The target, a bacterial variant SH3 domain-containing protein: MYYKVAEAHESNYPNPITIKKGTKVKVGDKYNGPENWEKWRYCYTLDNRTEGWVPEQLLVIENEYGIILEDYTAKELNVEKNEIVKGIKELNGWLWCVKLIDNDEGWLPKEKLRS

The starting binder, a nanobody, numbered sequentially along its chain: QLQLVESGGGLVQAGGSLRLSCTASGFSPLMGWFRQGPGKEREFVASILAYTQTTYYADSVKGRFTISRDNAKNTLYLQMNSLKSEDTAVYYCAAEVRGRGLSVDYYDYWGKGTRVTVSS

Here is the predicted structure of the unmutated complex.
């Protein structure tokens, strides 16, 4: 499905966590704020090279470690208002998108998109 | 609610140095410094990630300012060297707890600011 960007989006994480199925990661502090982020865990790679939010449903967590159940990246797509993107899959209010202009891919918050 | 308290501001001569501190009441995955000069919009200065310690700087401060953090103390620092009159501003500590990306603002929590004045 194609969407029009209603509000510009820019990533806060210049080097997002990117991990292959079966990779072990460290699980950081649990989010306990008032919004719908309780289904996310903040993780970092064992070599301390990348960090980011990971959907809790993609993790098998034991103590301070987790195993990722499928290939995952926290990469977000940088977009300007009125750009057109193709939505591929949705997870926890975020949509994995492809920019029509250059085929760049990444997560976008679905609330910034209009169909 | 995360609380942020800045300190270390003051009056300094051009070419001088100053170190700002910001103590947070809890953990934040992304912390940064912003500044607002007289009659100007708040602008980004620097940011740092919690675990990788990856840093990002505005072009106007690269090579002169160094951001760092001590996660055990929940404290953010900004070492400012080779200060110029254009660096005169109120400096704000900011934190993002959730990485929401859903807000028009990247940062959810802000300190009250600390004033830096660079004299010629």

The site combined target strand residues Y42, Y44, E51 and W53 with neighbouring loops. At the start, binder residues 49 to 52 gathered around target E51, while binder residues 96 to 100 met target N12, Y31, W37 and W53. All structures and binding outcomes were computed rather than measured. Each step mutated the running best, and only improvements were carried forward.

Y56→Q + G99→P was expected to improve binding, and became the running best. Binder G99 had only grazed target Y13, W37 and W53, whereas proline rested against both tryptophans. Position 56, previously without a steady partner, now brushed target N12 and P14. This step alone could not apportion the gain.

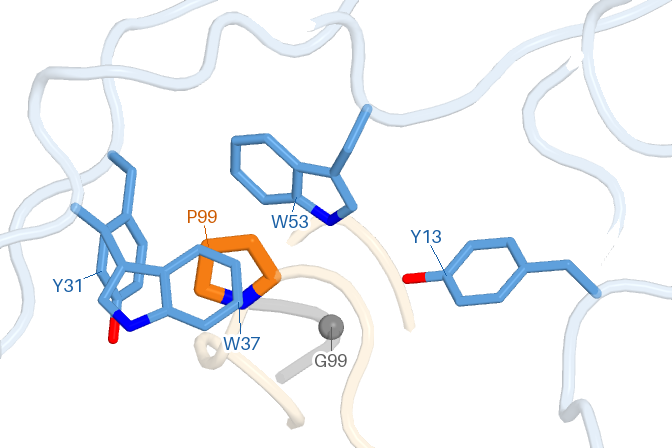
G99→P beside target Y13, Y31, W37 and W53, with the old side chain gray, the new one orange and target residues blue. In every panel, a dashed line is a polar contact in that particular model; the text counts only contacts that most of the models share.

On the next prediction, Q53→G would make binding weaker. Both residues made only faint contact with target E51, so the contacts did not explain the loss. Glycine may have loosened the adjoining binder segment.

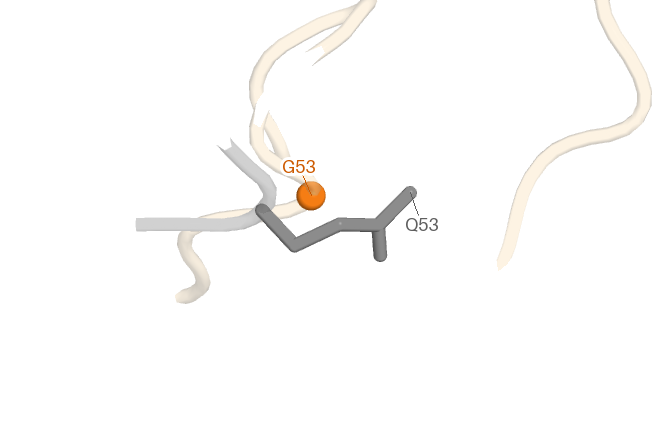
Q53→G, with no target residue close enough to be drawn.

P99→G vs. the running best: weaker predicted binding. Close packing against target W37 and W53 faded to glancing contact. This reversal isolated the proline's contribution, which probably came from its nonpolar ring, its restraint of the loop, or both.

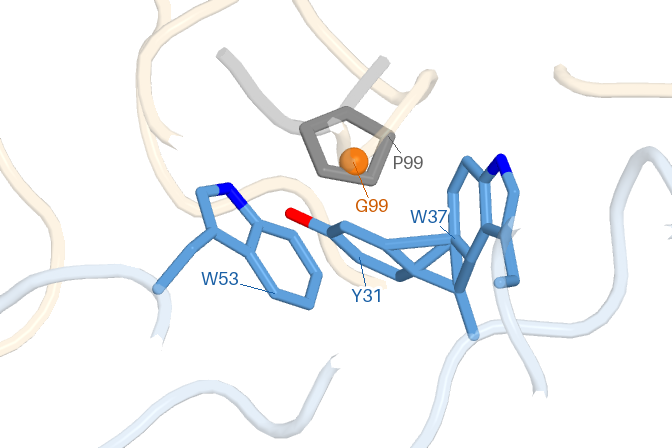
P99→G beside target Y31, W37 and W53.

With L49→H + R100→Q + L102→E + Y109→W in place, the target was predicted to be engaged far worse than by the running best. No reliable pose emerged. Binder L49 had lain against target Y13 and E51, and binder L102 against target N12. Polar replacements may have spoiled that packing, although no single mutation could be blamed.

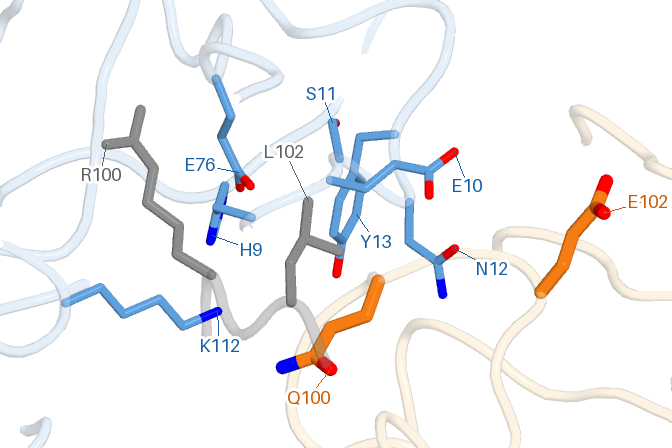
R100→Q and L102→E, laid onto the earlier pose, near target E10, N12, Y13 and E76.

R98→H + P99→F + R100→M + G101→W was expected to weaken binding greatly, and the binder could not be placed with confidence. Of the original residues, only P99 had sat firmly on the target, at W37 and W53. Losing it while adding bulky rings plausibly disrupted the loop's fit.

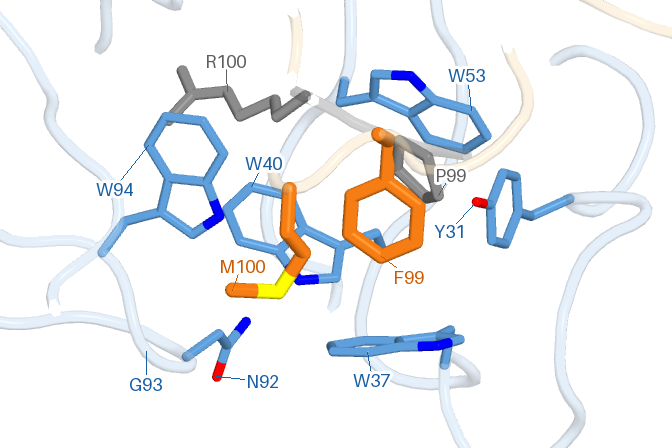
P99→F and R100→M near target W37, W40, W53 and W94.

As modelled, Y51→L would make binding far weaker. The binder tyrosine had spanned target G28, Y42, Y44 and E51, with a backbone hydrogen bond to E51; leucine left no dependable pose. Hydrophobicity alone apparently could not replace a broad ring against the target's tyrosines.

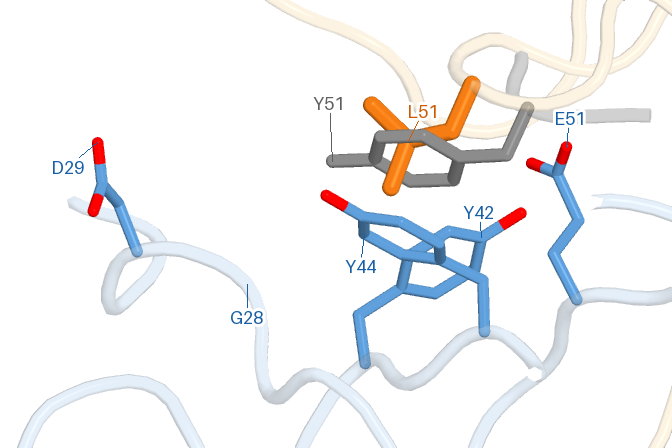
Y51→L beside target G28, Y42, Y44 and E51.

A50→S + P99→G vs. the running best: far weaker in prediction, with no trustworthy placement. Binder A50 had bonded to target E51 through its backbone, and P99 had leaned on target W37 and W53. Since P99→G alone had preserved a pose, serine seemed to add to the damage.

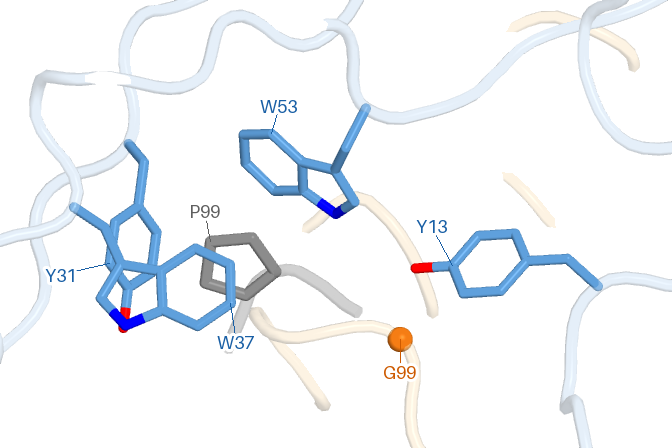
P99→G, laid onto the earlier pose, near target Y13, Y31, W37 and W53.

With Y51→I + V97→M in place, modelled engagement was worse than with the running best. Isoleucine kept the backbone bond to target E51 and met Y44 and N48, but lost G28 and Y42. Methionine retained valine's contact with target Y31, while binder F27 left target D29. The shorter reach at position 51 was a plausible cause, though not an isolated one.

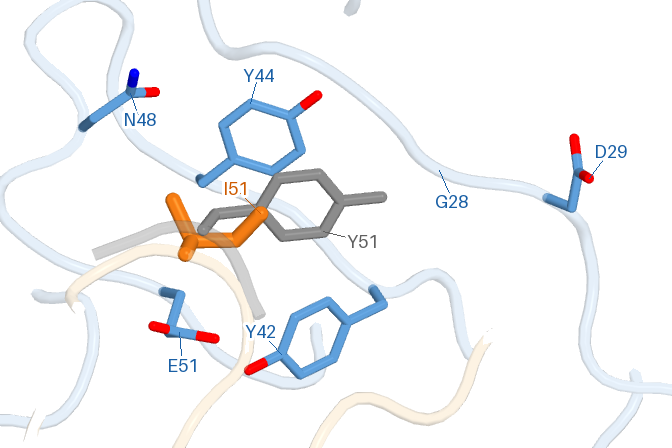
Y51→I beside target Y42, Y44, N48 and E51.

L49→K + A50→V + E96→Q + R98→K was expected to weaken binding severely, and gave no credible complex. Binder E96 and R98 had made little or no contact, whereas L49 and A50 both engaged target E51. Suspicion therefore fell on the latter pair, perhaps because lysine put a charge where leucine had covered target Y13.

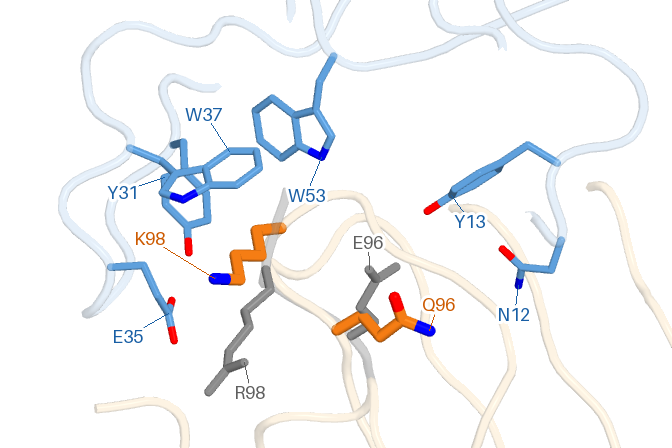
R98→K and E96→Q near target N12, Y13, W37 and W53.

According to the prediction, A50→Y would make binding stronger, and it joined the running best. Position 50 kept its backbone bond to target E51 and gained no partner. Elsewhere, binder Q56 settled against target P14, and binder P99 reached target W40. The tyrosine probably acted indirectly, by adjusting the binder's shape.

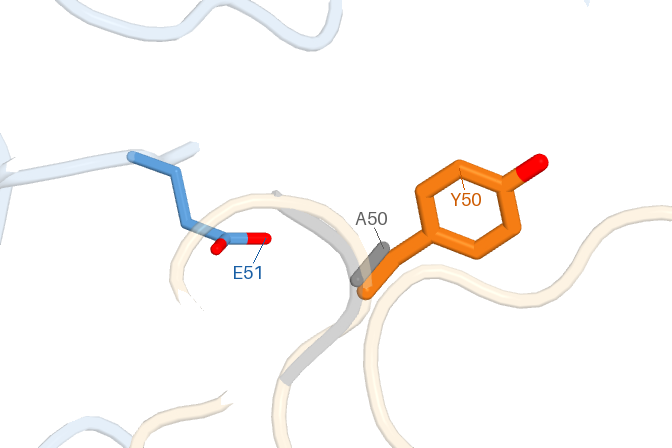
A50→Y beside target E51.

P29→D + L49→R vs. the running best: far weaker computed binding, with the pose unresolved. Binder P29 had nestled against target Y42 and W53, and L49 against target Y13 and E51. Both mutations brought charge to largely aromatic surfaces, where shedding water would likely be costly.

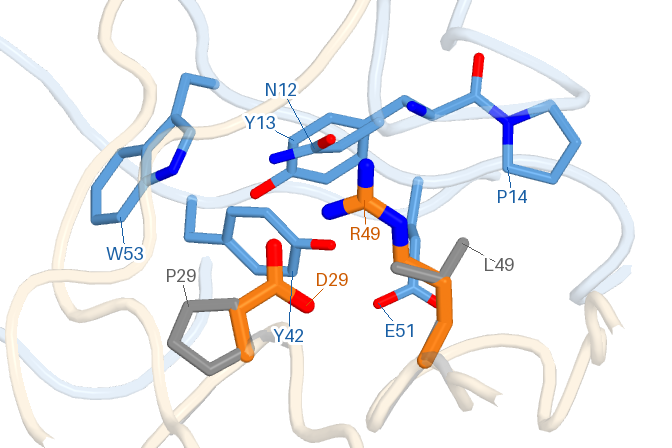
P29→D and L49→R, laid onto the earlier pose, near target Y13, Y42, E51 and W53.

With Q53→N + L102→I in place, the target was predicted to be held less well than by the running best. Position 53 still only skimmed target E51. Position 102 exchanged a backbone hydrogen bond to target E111 for packing against E10, possibly a poor trade caused by isoleucine's branching near the backbone.

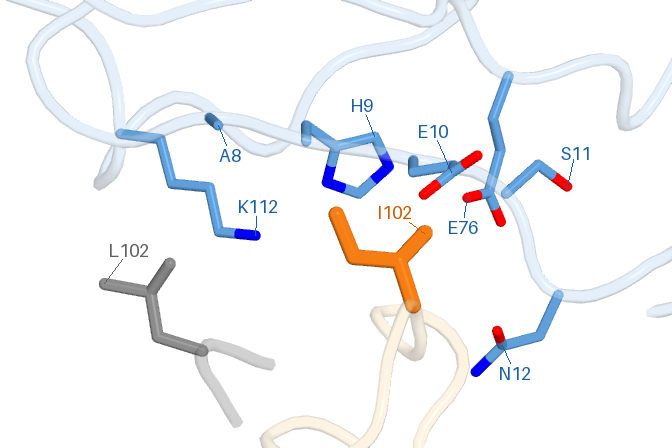
L102→I, with the old binder laid onto the new pose, near target E10, S11 and N12.

Y51→R + R98→P + P99→G + Y106→E was expected to weaken binding sharply, and no convincing pose remained. Binder R98 had made only light contacts and Y106 no steady ones. The step also removed the Y51 ring from target Y42 and Y44, and P99 from target W37, W40 and W53; replacing either alone had already been costly.

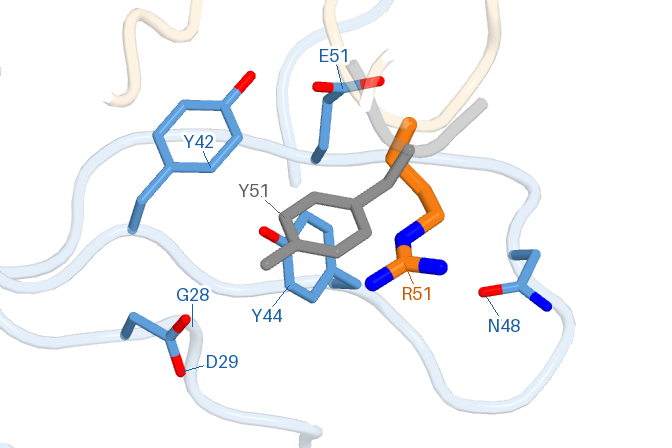
Y51→R beside target Y42, Y44, N48 and E51.

On this prediction, Y51→H + Y109→A would make binding weaker. Histidine still met target Y44 and hydrogen-bonded to N48 and E51, but its smaller ring missed Y42. Alanine gave up light contacts with target Y31, P34 and E35. The pose shifted, bringing binder E96 and R100 to target W53 but parting binder L30 from target N12 and Y13, and V97 from target Y31.

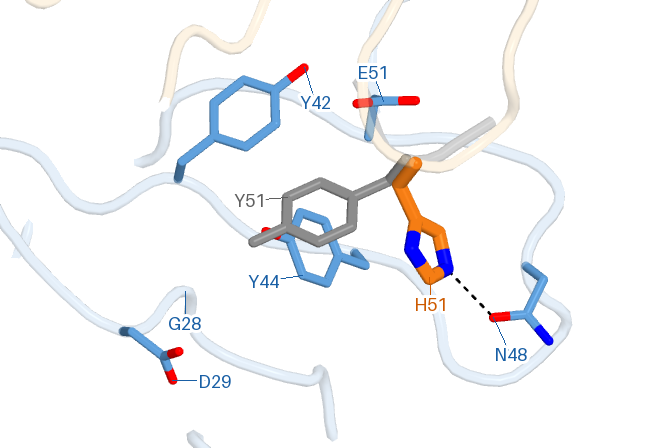
Y51→H beside target Y42, Y44, N48 and E51.

T54→I + Q56→Y + V97→I + S103→G vs. the running best: stronger in prediction, so all were carried forward. Binder I97 stayed against target Y31 and added a backbone hydrogen bond to W53. The restored Y56 kept target P14 but lost glutamine's bond to the N12 backbone; I54 made only light contacts and G103 no steady ones. In the shifted pose, binder F27 gained target W53, R98 gained target W94, and P99 moved from target W37 to Y13, while L30 left target N12 and Y13. The credit belonged to the combination.

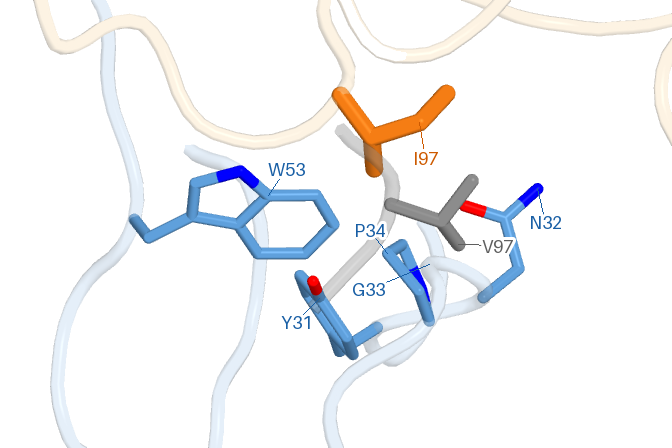
V97→I beside target Y31, P34 and W53.

With L49→G in place, computed engagement was far worse than with the running best. Removing the side chain that bridged target Y13 and E51 left no reliable pose. Earlier replacements had come with other mutations; this one pointed directly to a need for leucine's nonpolar bulk.

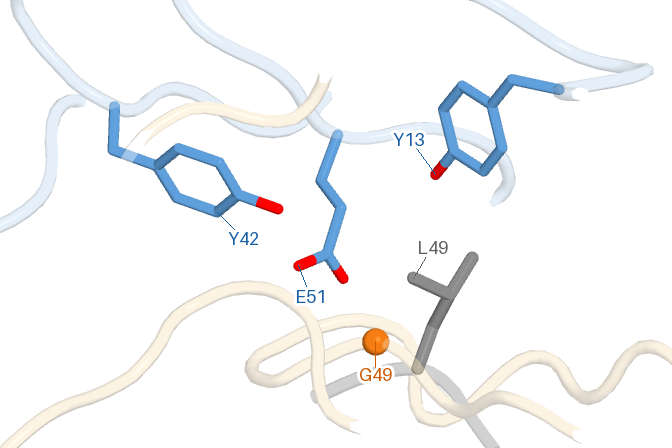
L49→G beside target Y13, Y42 and E51.

D108→W was expected to weaken binding. Aspartate had lacked a steady partner, and tryptophan reached target N12, but the pose moved. Binder L30 and E96 gained contacts, while F27 lost its packing and I97 its backbone bond at target W53, and P99 left target Y13. The new contacts apparently did not repay those losses.

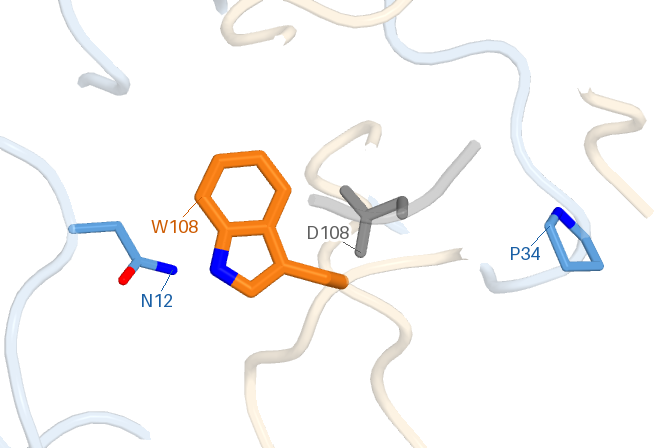
D108→W beside target N12 and P34.

By the model's estimate, G101→E would make binding far weaker. Glycine had lain lightly by target N12 and Y13; glutamate instead brushed target N36, N92, W94 and E111 in an altered pose. Despite gains elsewhere, binder R100 lost its backbone bond to target S11, R98 left target W94 and P99 left target Y13. The loop's previous path may have required glycine's small size or flexibility.

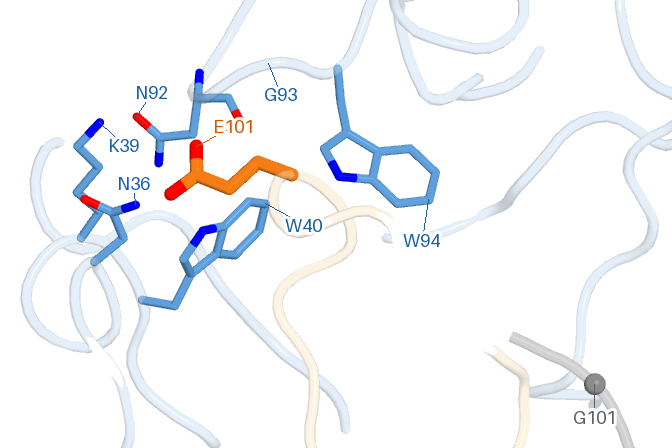
G101→E, with the old binder laid onto the new pose, near target N36, N92 and W94.

T52→Y + R100→N vs. the running best: far weaker predicted binding. Threonine had fitted along target N48 to E51, bonding to E51 through both backbone and side chain. Tyrosine found bonds to target T45 and R49 but lost the side-chain bond to E51, while N100 lost the backbone pairing with target Y13. The pose shifted and binder Y51 left target Y42, suggesting that the larger residue 52 displaced its neighbour.

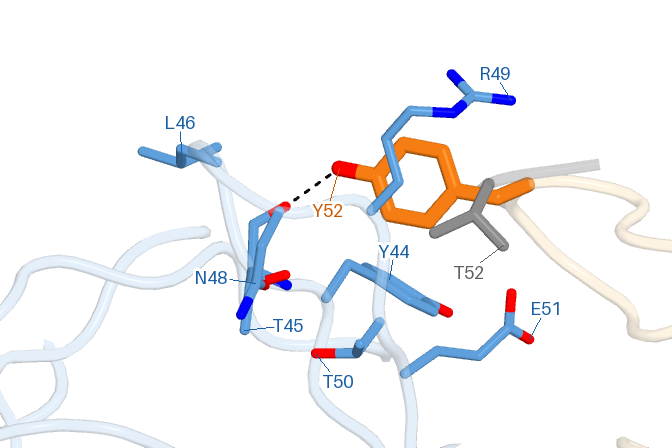
T52→Y beside target T45, N48, R49, T50 and E51.

The best design overall: QLQLVESGGGLVQAGGSLRLSCTASGFSPLMGWFRQGPGKEREFVASILYYTQITYYADSVKGRFTISRDNAKNTLYLQMNSLKSEDTAVYYCAAEIRPRGLGVDYYDYWGKGTRVTVSS

It differed from the start by A50→Y + T54→I + V97→I + G99→P + S103→G and was predicted to bind far better, with a confidently modelled interface.

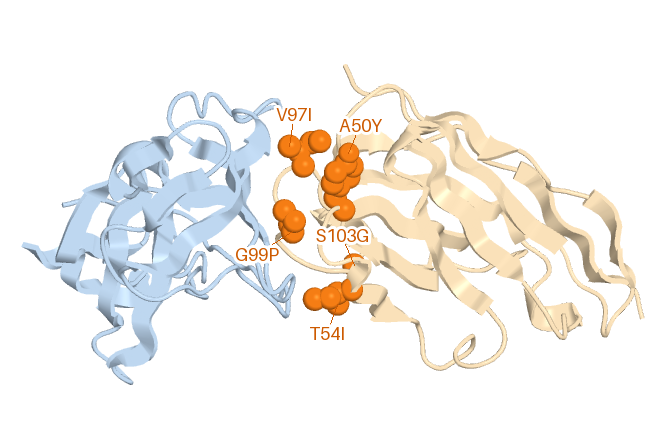
The final complex, with the target pale blue, the binder pale orange and side chains that differ from the start as orange spheres.

For this target, the predictions favored a binder anchored around target E51. That meant nonpolar leucine at binder position 49 against target Y13, tyrosine at 50 with its backbone bonded to E51, tyrosine at 51 across target Y42 and Y44, and probably a small hydroxyl-bearing residue at 52. Binder F27 and P29 added nonpolar rings against target Y42 and W53.

In the binder's long loop, they favored a branched hydrophobic residue at 97 on target Y31, proline at 99 and glycine at 101. In that arrangement, binder R98 lay against target W37 and W94 and formed a salt bridge with E76, while the backbone of binder R100 bonded along target S11 to Y13. They disfavored glycine at binder positions 49, 53 or 99, any tested replacement of Y51, glutamate at 101, tryptophan at 108, and combinations that put charge at 29 or 49.